# Fitting a nanobody to a cupin

How do you cover a protein surface where greasy side chains lie among charges and exposed backbone? Burying hydrocarbon generally pays, but every polar group stripped of water needs a new partner. That is the problem posed by the strands and loops of our target, a cupin from Pseudomonadota. All structures and outcomes here are computed, and none has been confirmed by experiment.

Target sequence: MTPEQFADELAREGFEPAVTVTREAGGMLGDHTHPFEAKALILSGDIRIATATSERVYQAGDVFHLAAEEPHSEFYGMLGVQYLVGRKTRTAA

Starting nanobody: QVQLVESGGGLVQAGGSLRLSCAASGSSARINAMGWYRQAPGKQRELVAAINSDGRTKYADSVKGRFTISRGNAKNTVYLQMNSLSVEDTAVYYCAADPGTTTTDDLELVPFEYWGQGTQVTVSS

This is the structural model for those sequences.
């Protein structure tokens, strides 16, 4: 999947326009949540994401998907990671 | 691990002012952008104001001219000066921080990773 195809799919799914995120080599974010659903295409490097139900390494061409408020941690590879991510805000009740 | 601690919320009469503060603590990551979101009952969480490491700001239209976002000298603290408050400003206000580099001109699109627990602002008439 190309970055352009990914961005087109995000738009069709109601996500906000995607932005590029870069994370430093060997870095991490401990367990946290954010209020938005996130869907991201890995452009370069790799990232390991751990949730309550899974732990997986994502490499270039892979897509990760996190539900709104889903607890997770992130660990970046030896070359860091760059990914294209779209955010979808939860509808208030 | 970064923790965001908000302070300064409370009850205020319409027309009054409040100043919110948020400090990011922890040893692991630089903070590039910080911002304030708010969520009123029955509504979506919305951006109020954001500021990046270069001092560039973005405000929601509903708060322009009344609210001012600023950043402390160490850049790990953000403030929100809220003037001319009205009942429509009643909400839980959340501090948010971006620990990495996000390449966008629109601060509203920054996918903030760190979020505070929120501080209640209540504006009475």
């Amino acid at each position: 999947m190309t970055p352009e195809q990914f961005a087109d799919e995000l738009a069709r799914e109601g996500f906000e326009p995607a932005v590029t995120v870069t994370r430093e080599a060997g870095g991490m974010l401990g367990d946290h949540t954010h209020p938005f659903e996130a869907k991201a295409l890995i452009l370069s490097g790799d990232i390991r994401i751990a949730t309550a139900t899974s732990e997986r390494v994502y490499q270039a061409g892979d897509v990760f998907h996190l539900a709104a408020e889903e607890p997770h941690s992130e660990f970046y590879g030896m070359l860091g990671v760059q990914y294209l991510v779209g955010r979808k805000t939860r509808t208030a009740a | 691990q970064v923790q965001l601690v908000e302070s300064g919320g409370g009850l205020v009469q319409a027309g009054g002012s409040l100043r919110l503060s948020c400090a990011a603590s922890g040893s692991s990551a630089r903070i590039n952008a910080m911002g304030w979101y708010r969520q009123a009952p029955g509504k979506q969480r919305e951006l109020v104001a954001a500021i990046n490491s270069d001092g560039r700001t973005k405000y929601a239209d509903s708060v322009k001219g009344r609210f001012t976002i600023s950043r402390g000298n160490a850049k790990n603290t953000v403030y929100l000066q809220m003037n001319s408050l009205s009942v429509e400003d009643t909400a839980v206000y959340y501090c948010a921080a971006d620990p990495g580099t996000t390449t966008t001109d629109d601060l509203e699109l920054v996918p903030f990773e760190y979020w505070g627990q929120g501080t209640q602002v209540t504006v009475s008439s």

Numbering runs sequentially along each chain, not by an antibody scheme. Each trial modifies the parent, the best design so far, and only improvements are carried forward.

## Trial 1

Problem: Binder Y114, in the CDR3 loop, rests against target L29. With Y to R at position 114, is the variant predicted to bind less well than the parent?

Solution: Yes, far less well, and no reliable complex emerges. A flexible, charged side chain probably makes a poor replacement for an aromatic ring against leucine.

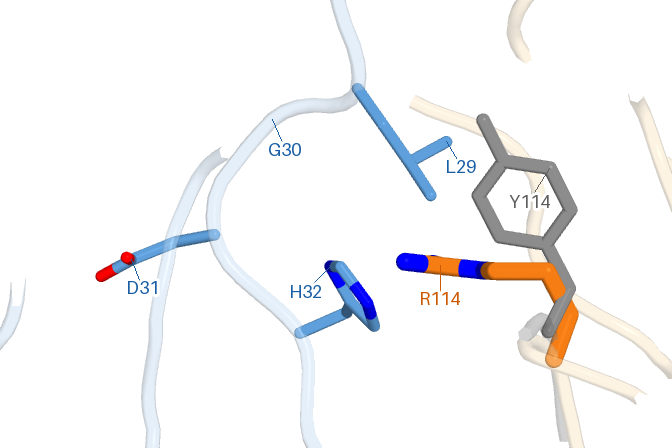
Y to R at position 114, with the old side chain gray, the new one orange, and target L29, G30, D31 and H32 blue. Dashes in these pictures mark polar contacts in a single prediction; the text follows the consensus of the predictions, so the two can differ.

## Trial 2

Problem: Binder T103 hydrogen-bonds to the backbone of target T20, while binder Y114 meets target L29. Is predicted binding preserved, improved or reduced by T to S at position 103 with Y to N at position 114?

Solution: Greatly reduced, with no dependable placement of the binder. Losing the ring again is a plausible cause, but the serine may contribute.

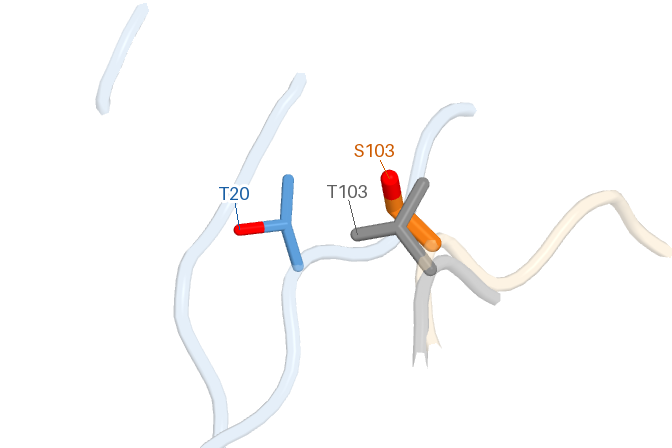
T to S at position 103, beside target T20.

## Trial 3

Problem: Binder T101 pairs backbone to backbone with target T22. Can T to N at position 101 be regarded as beneficial?

Solution: No, it is predicted to be inconsequential, so the parent stays. Asparagine makes the same hydrogen bond, presumably because that bond needs only main-chain atoms.

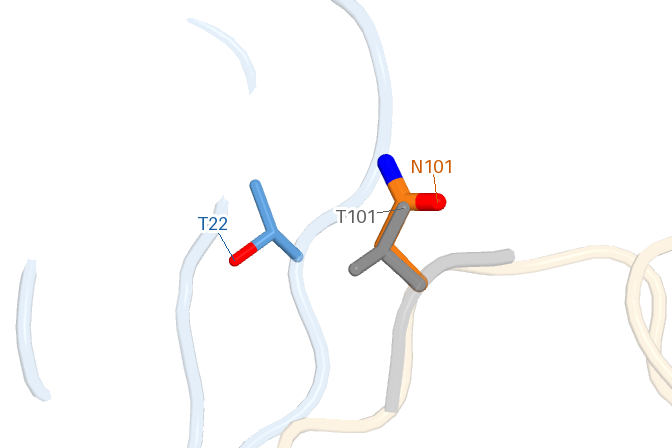
T to N at position 101, beside target T22.

## Trial 4

Problem: Binder P111 nestles against target V19, F36 and V85. Binder E113 forms a salt bridge with target R23, hydrogen-bonds to H32 and touches L29, though it lies near the like-charged target E74. What does P to E at position 111 with E to N at position 113 do?

Solution: It sharply weakens predicted binding and leaves the arrangement uncertain. Putting a charge on a hydrophobic patch or removing the salt bridge could each be responsible.

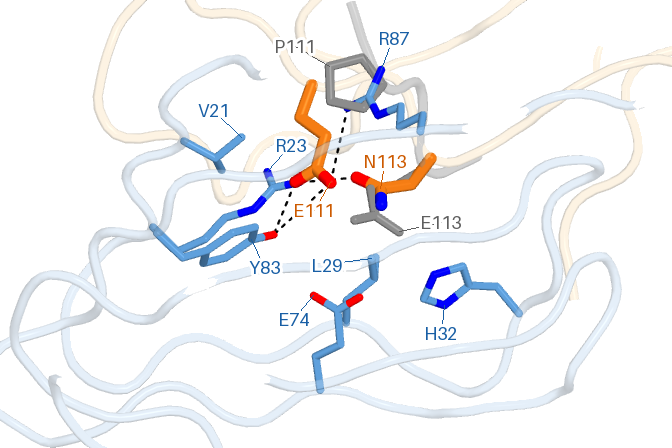
P to E at position 111 and E to N at position 113, with target residues including R23, L29, H32 and E74.

## Trial 5

Problem: Binder D98 pairs its charge with target R23, and the backbone of binder V110 hydrogen-bonds to target R87. What's the verdict on D to W at position 98 with V to D at position 110?

Solution: Unfavourable, with much weaker predicted binding and no trustworthy complex. Tryptophan adds bulk and removes a charge, while aspartate may be costly to bury. We cannot separate their effects.

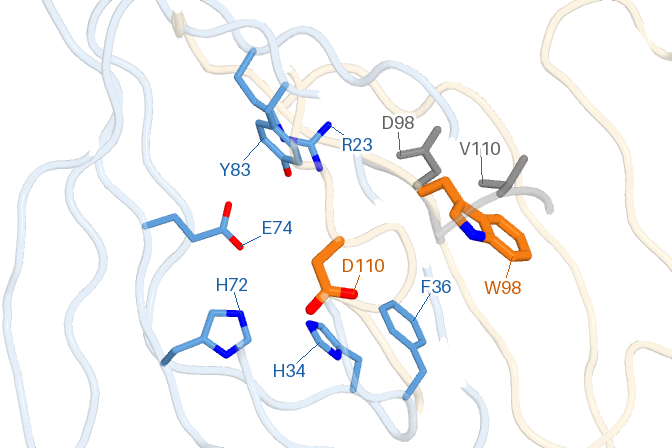
D to W at position 98 and V to D at position 110, overlaid on the parent's pose, with target residues including R23, H34 and F36.

## Trial 6

Problem: Binder F112 only grazes target H34 and F36. True or false: F to S at position 112 strengthens predicted binding.

Solution: False; it becomes far weaker, and the binder cannot be placed reliably. Such light contacts do not explain the loss. Perhaps the ring supports the shape of CDR3.

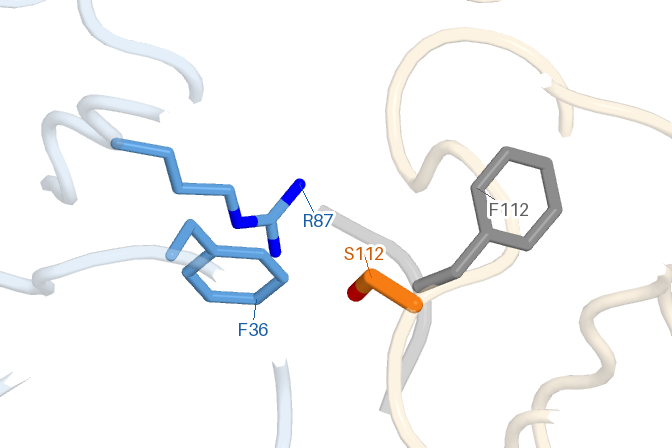
F to S at position 112, near target F36 and R87.

## Trial 7

Problem: Take the same ring, at the fringe of target H34 and F36. With F to N at position 112, is the variant expected to bind less well than the parent?

Solution: Yes, much less well, again without a credible complex. Asparagine is larger than serine yet also fails, suggesting a need for hydrophobic or aromatic bulk.

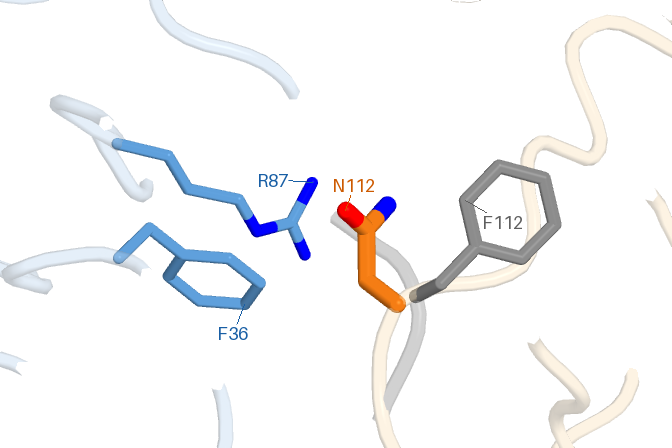
F to N at position 112, near target F36 and R87.

## Trial 8

Problem: Return to binder T101 and its backbone bond with target T22. Is predicted binding preserved, improved or reduced following T to G at position 101?

Solution: Improved, and this becomes the parent. The bond survives, and the backbone of binder G100 gains one to target R23. Glycine may permit a bend that threonine and asparagine resist.

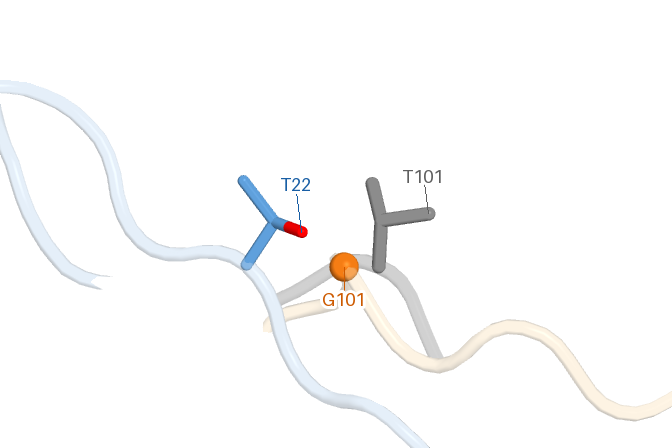
T to G at position 101, beside target T22.

## Trial 9

Problem: Binder T102 lies against target V19. Can T to V at position 102 be regarded as beneficial?

Solution: Yes, predicted binding improves, and valine is kept. It still touches target V19, while two contacts seen at the start return: binder R30 with target E24, and binder P111 with target F36. Exchanging a hydroxyl for a methyl probably suits the nonpolar neighbour.

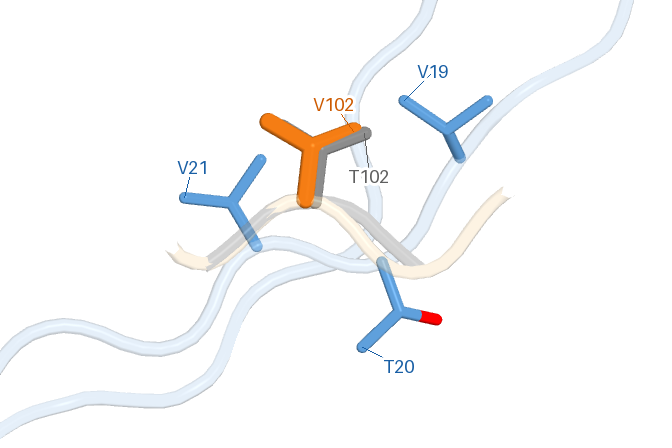
T to V at position 102, alongside target V19, T20 and V21.

## Trial 10

Problem: Binder L109 also leans on target V19. What does L to I at position 109 do to binding?

Solution: It greatly weakens predicted binding. Isoleucine still reaches target V19, but binder P111 trades target F36 for V85, and binder W115 picks up F36. Binder R30 and Y114 lose target E24 and H32, respectively. Branching next to the backbone may shift how the loop sits.

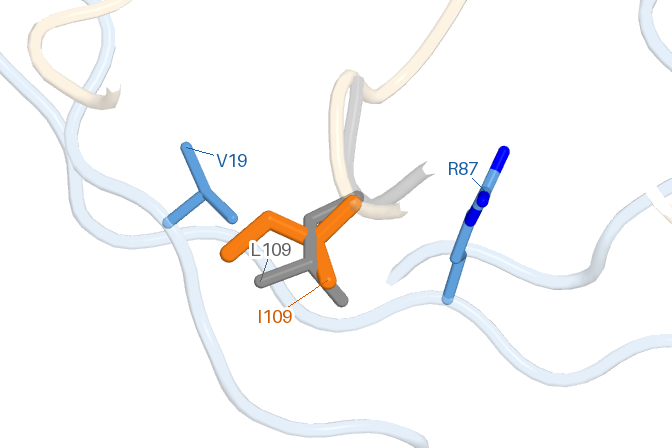
L to I at position 109, near target V19 and R87.

## Trial 11

Problem: Binder T103 pairs with the backbone of target T20, and binder L109 contacts target V19. What's the verdict on T to Q at position 103 with L to R at position 109?

Solution: Favourable: predicted binding improves, and both enter the parent. Glutamine keeps the backbone bond and also settles against target T20. Arginine preserves the contact with target V19 and hydrogen-bonds to the backbone of A18. Longer reach may help at either position, but neither can be credited alone.

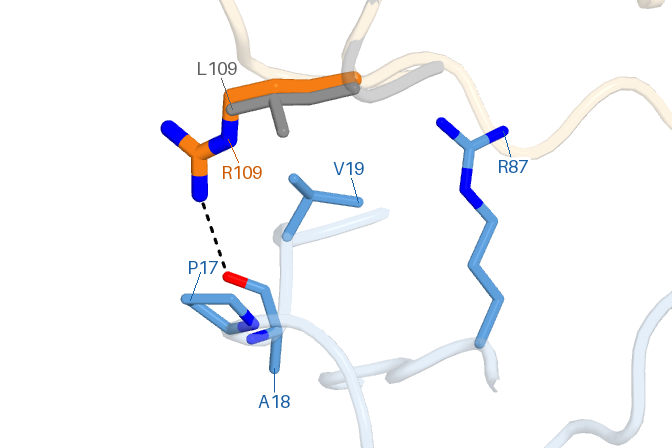
L to R at position 109, with target P17, A18, V19 and R87.

## Trial 12

Problem: Binder Q103 now both bonds to and rests on target T20. True or false: Q to H at position 103 strengthens predicted binding.

Solution: False; it is essentially unchanged, and glutamine stays. Histidine retains those contacts and adds packing and a hydrogen bond with target T22, while binder V102 reaches target V21. The extra contacts bring no evident benefit.

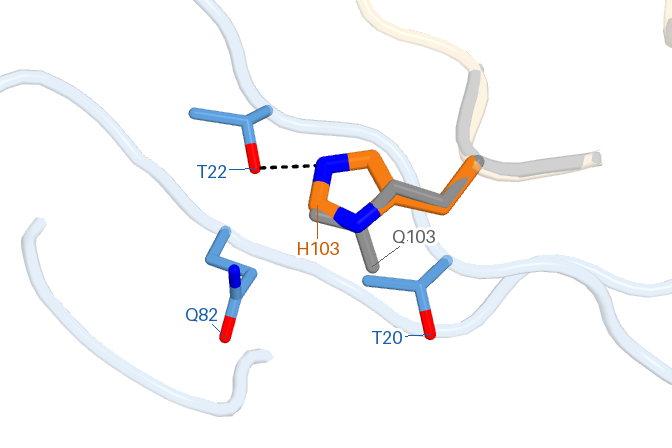
Q to H at position 103, with target T20, T22 and Q82.

## Trial 13

Problem: The backbone of binder G100 hydrogen-bonds to target R23. With G to Y at position 100, is the variant predicted to bind less well than the parent?

Solution: Yes, far less well. Tyrosine touches target R23, E24, L29 and Y76, and binder Q39, G42 and D98 gain polar contacts with target R90, A92 and R23, respectively. But the glycine's bond is gone, and binder G101 and V102 lose target T22 and V19. The ring probably pries the loop off the strand.

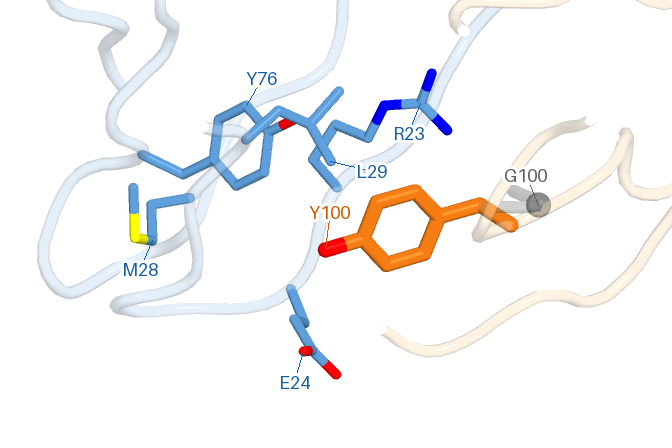
G to Y at position 100, among target R23, E24, M28, L29 and Y76.

## Trial 14

Problem: In CDR1, binder R30 forms a salt bridge with target E24. Is predicted binding preserved, improved or reduced following R to T at position 30?

Solution: Preserved, and the parent stays. Threonine finds no consistent partner on the target, so the bridge appears dispensable, perhaps because water competes for both charges.

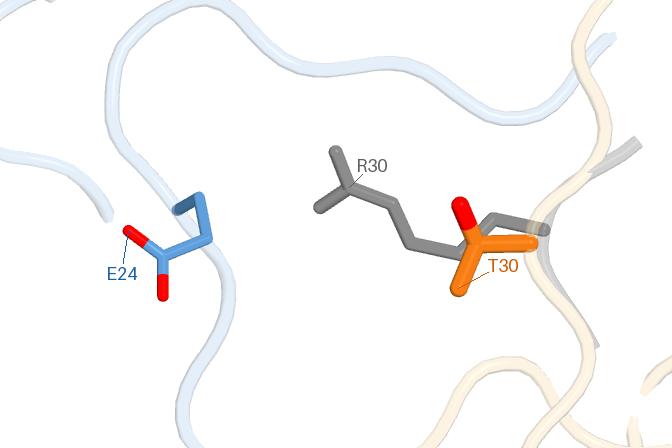
R to T at position 30, near target E24.

## Trial 15

Problem: Binder G101 bonds to target T22, and binder V102 sits on target V19. Can G to T at position 101 with V to T at position 102 be regarded as beneficial?

Solution: No, it is predicted to be strongly detrimental. The bond to target T22 persists, but binder T102 merely brushes the strand, and binder G100 and P111 lose target R23 and F36. Binder Q39, G42 and D98 gain the same contacts as in trial 13, again without compensating. Undoing two earlier gains apparently loosens the loop's fit.

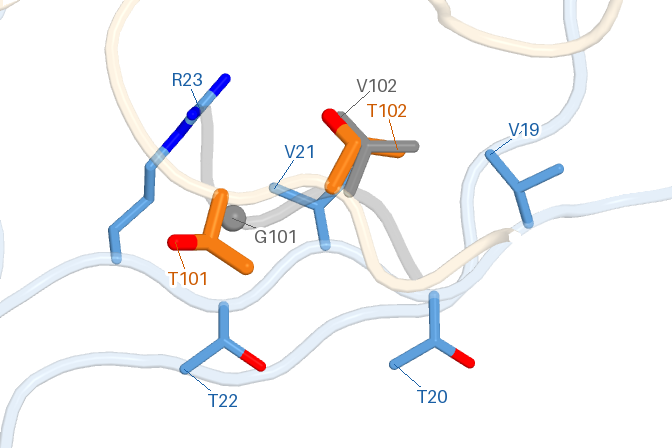
G to T at position 101 and V to T at position 102, along target V19 through R23.

## Trial 16

Problem: Binder G100 bonds to target R23, while binder F112 skims target H34, F36 and R87. What does G to Y at position 100 with F to I at position 112 do?

Solution: It severely weakens predicted binding, leaving no convincing arrangement. The tyrosine alone is already damaging, so we cannot tell whether isoleucine can replace the ring.

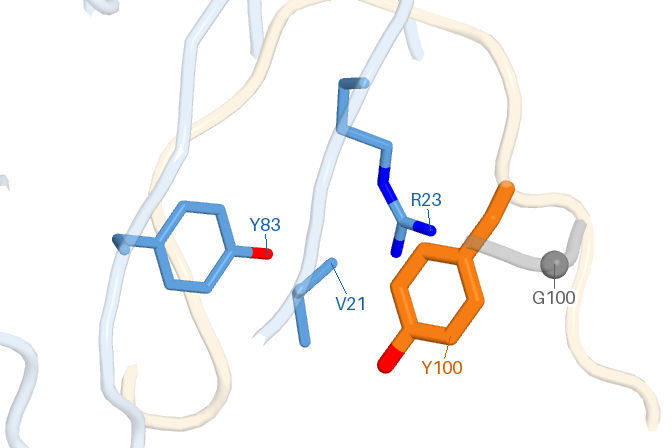
G to Y at position 100, overlaid on the parent's pose, with target V21, R23 and Y83.

## Trial 17

Problem: Binder R30 still pairs with target E24. What's the verdict on R to K at position 30?

Solution: Neutral. Predicted binding is about the same, and arginine stays. Lysine maintains the salt bridge, but since threonine does as well without it, this position seems tolerant.

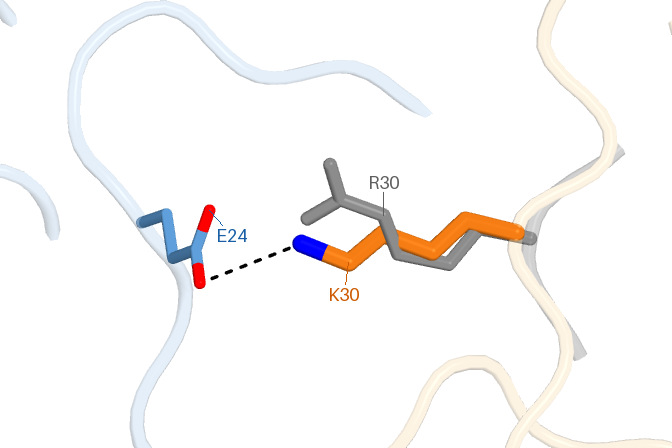
R to K at position 30, near target E24.

## What does this target want?

The best design comes from trial 11 and is predicted to bind far better than the start, with a confidently modelled interface. It carries T to G at position 101, T to V at position 102, T to Q at position 103 and L to R at position 109.

Final sequence: QVQLVESGGGLVQAGGSLRLSCAASGSSARINAMGWYRQAPGKQRELVAAINSDGRTKYADSVKGRFTISRGNAKNTVYLQMNSLSVEDTAVYYCAADPGGVQTDDLERVPFEYWGQGTQVTVSS

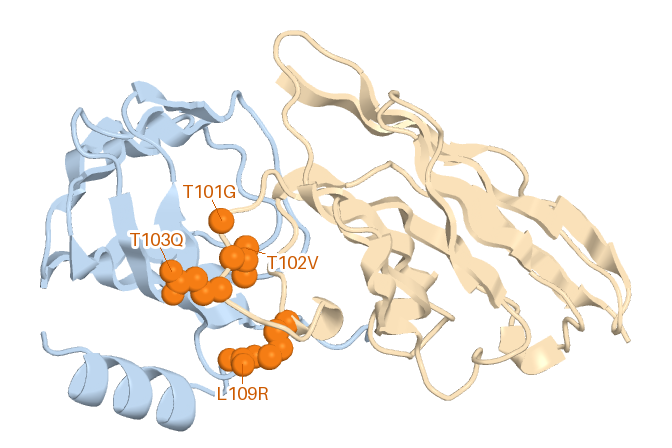
The final complex, with the target pale blue, the binder pale orange and side chains that differ from the start as orange spheres.

The predictions favor a CDR3 that lies along the target strand from V19 to R23, pairing backbones through binder positions 101 and 103. In the binder, that means glycine at 100 and 101, nonpolar valine at 102, and glutamine or histidine at 103 together with arginine at 109. They also favor keeping aromatic F112 and Y114. Binder P111 on the hydrophobic patch and E113 opposite target R23 look worth retaining, as do binder D98 and V110, though these are tested only in pairs. Binder position 30 accepts arginine, lysine or threonine.

What should you avoid? The predictions disfavor a bulky ring at binder position 100, isoleucine at 109, small polar residues at 112 and arginine at 114. Above all, new contacts appear to be a poor trade when they cost the loop its close fit to the strand.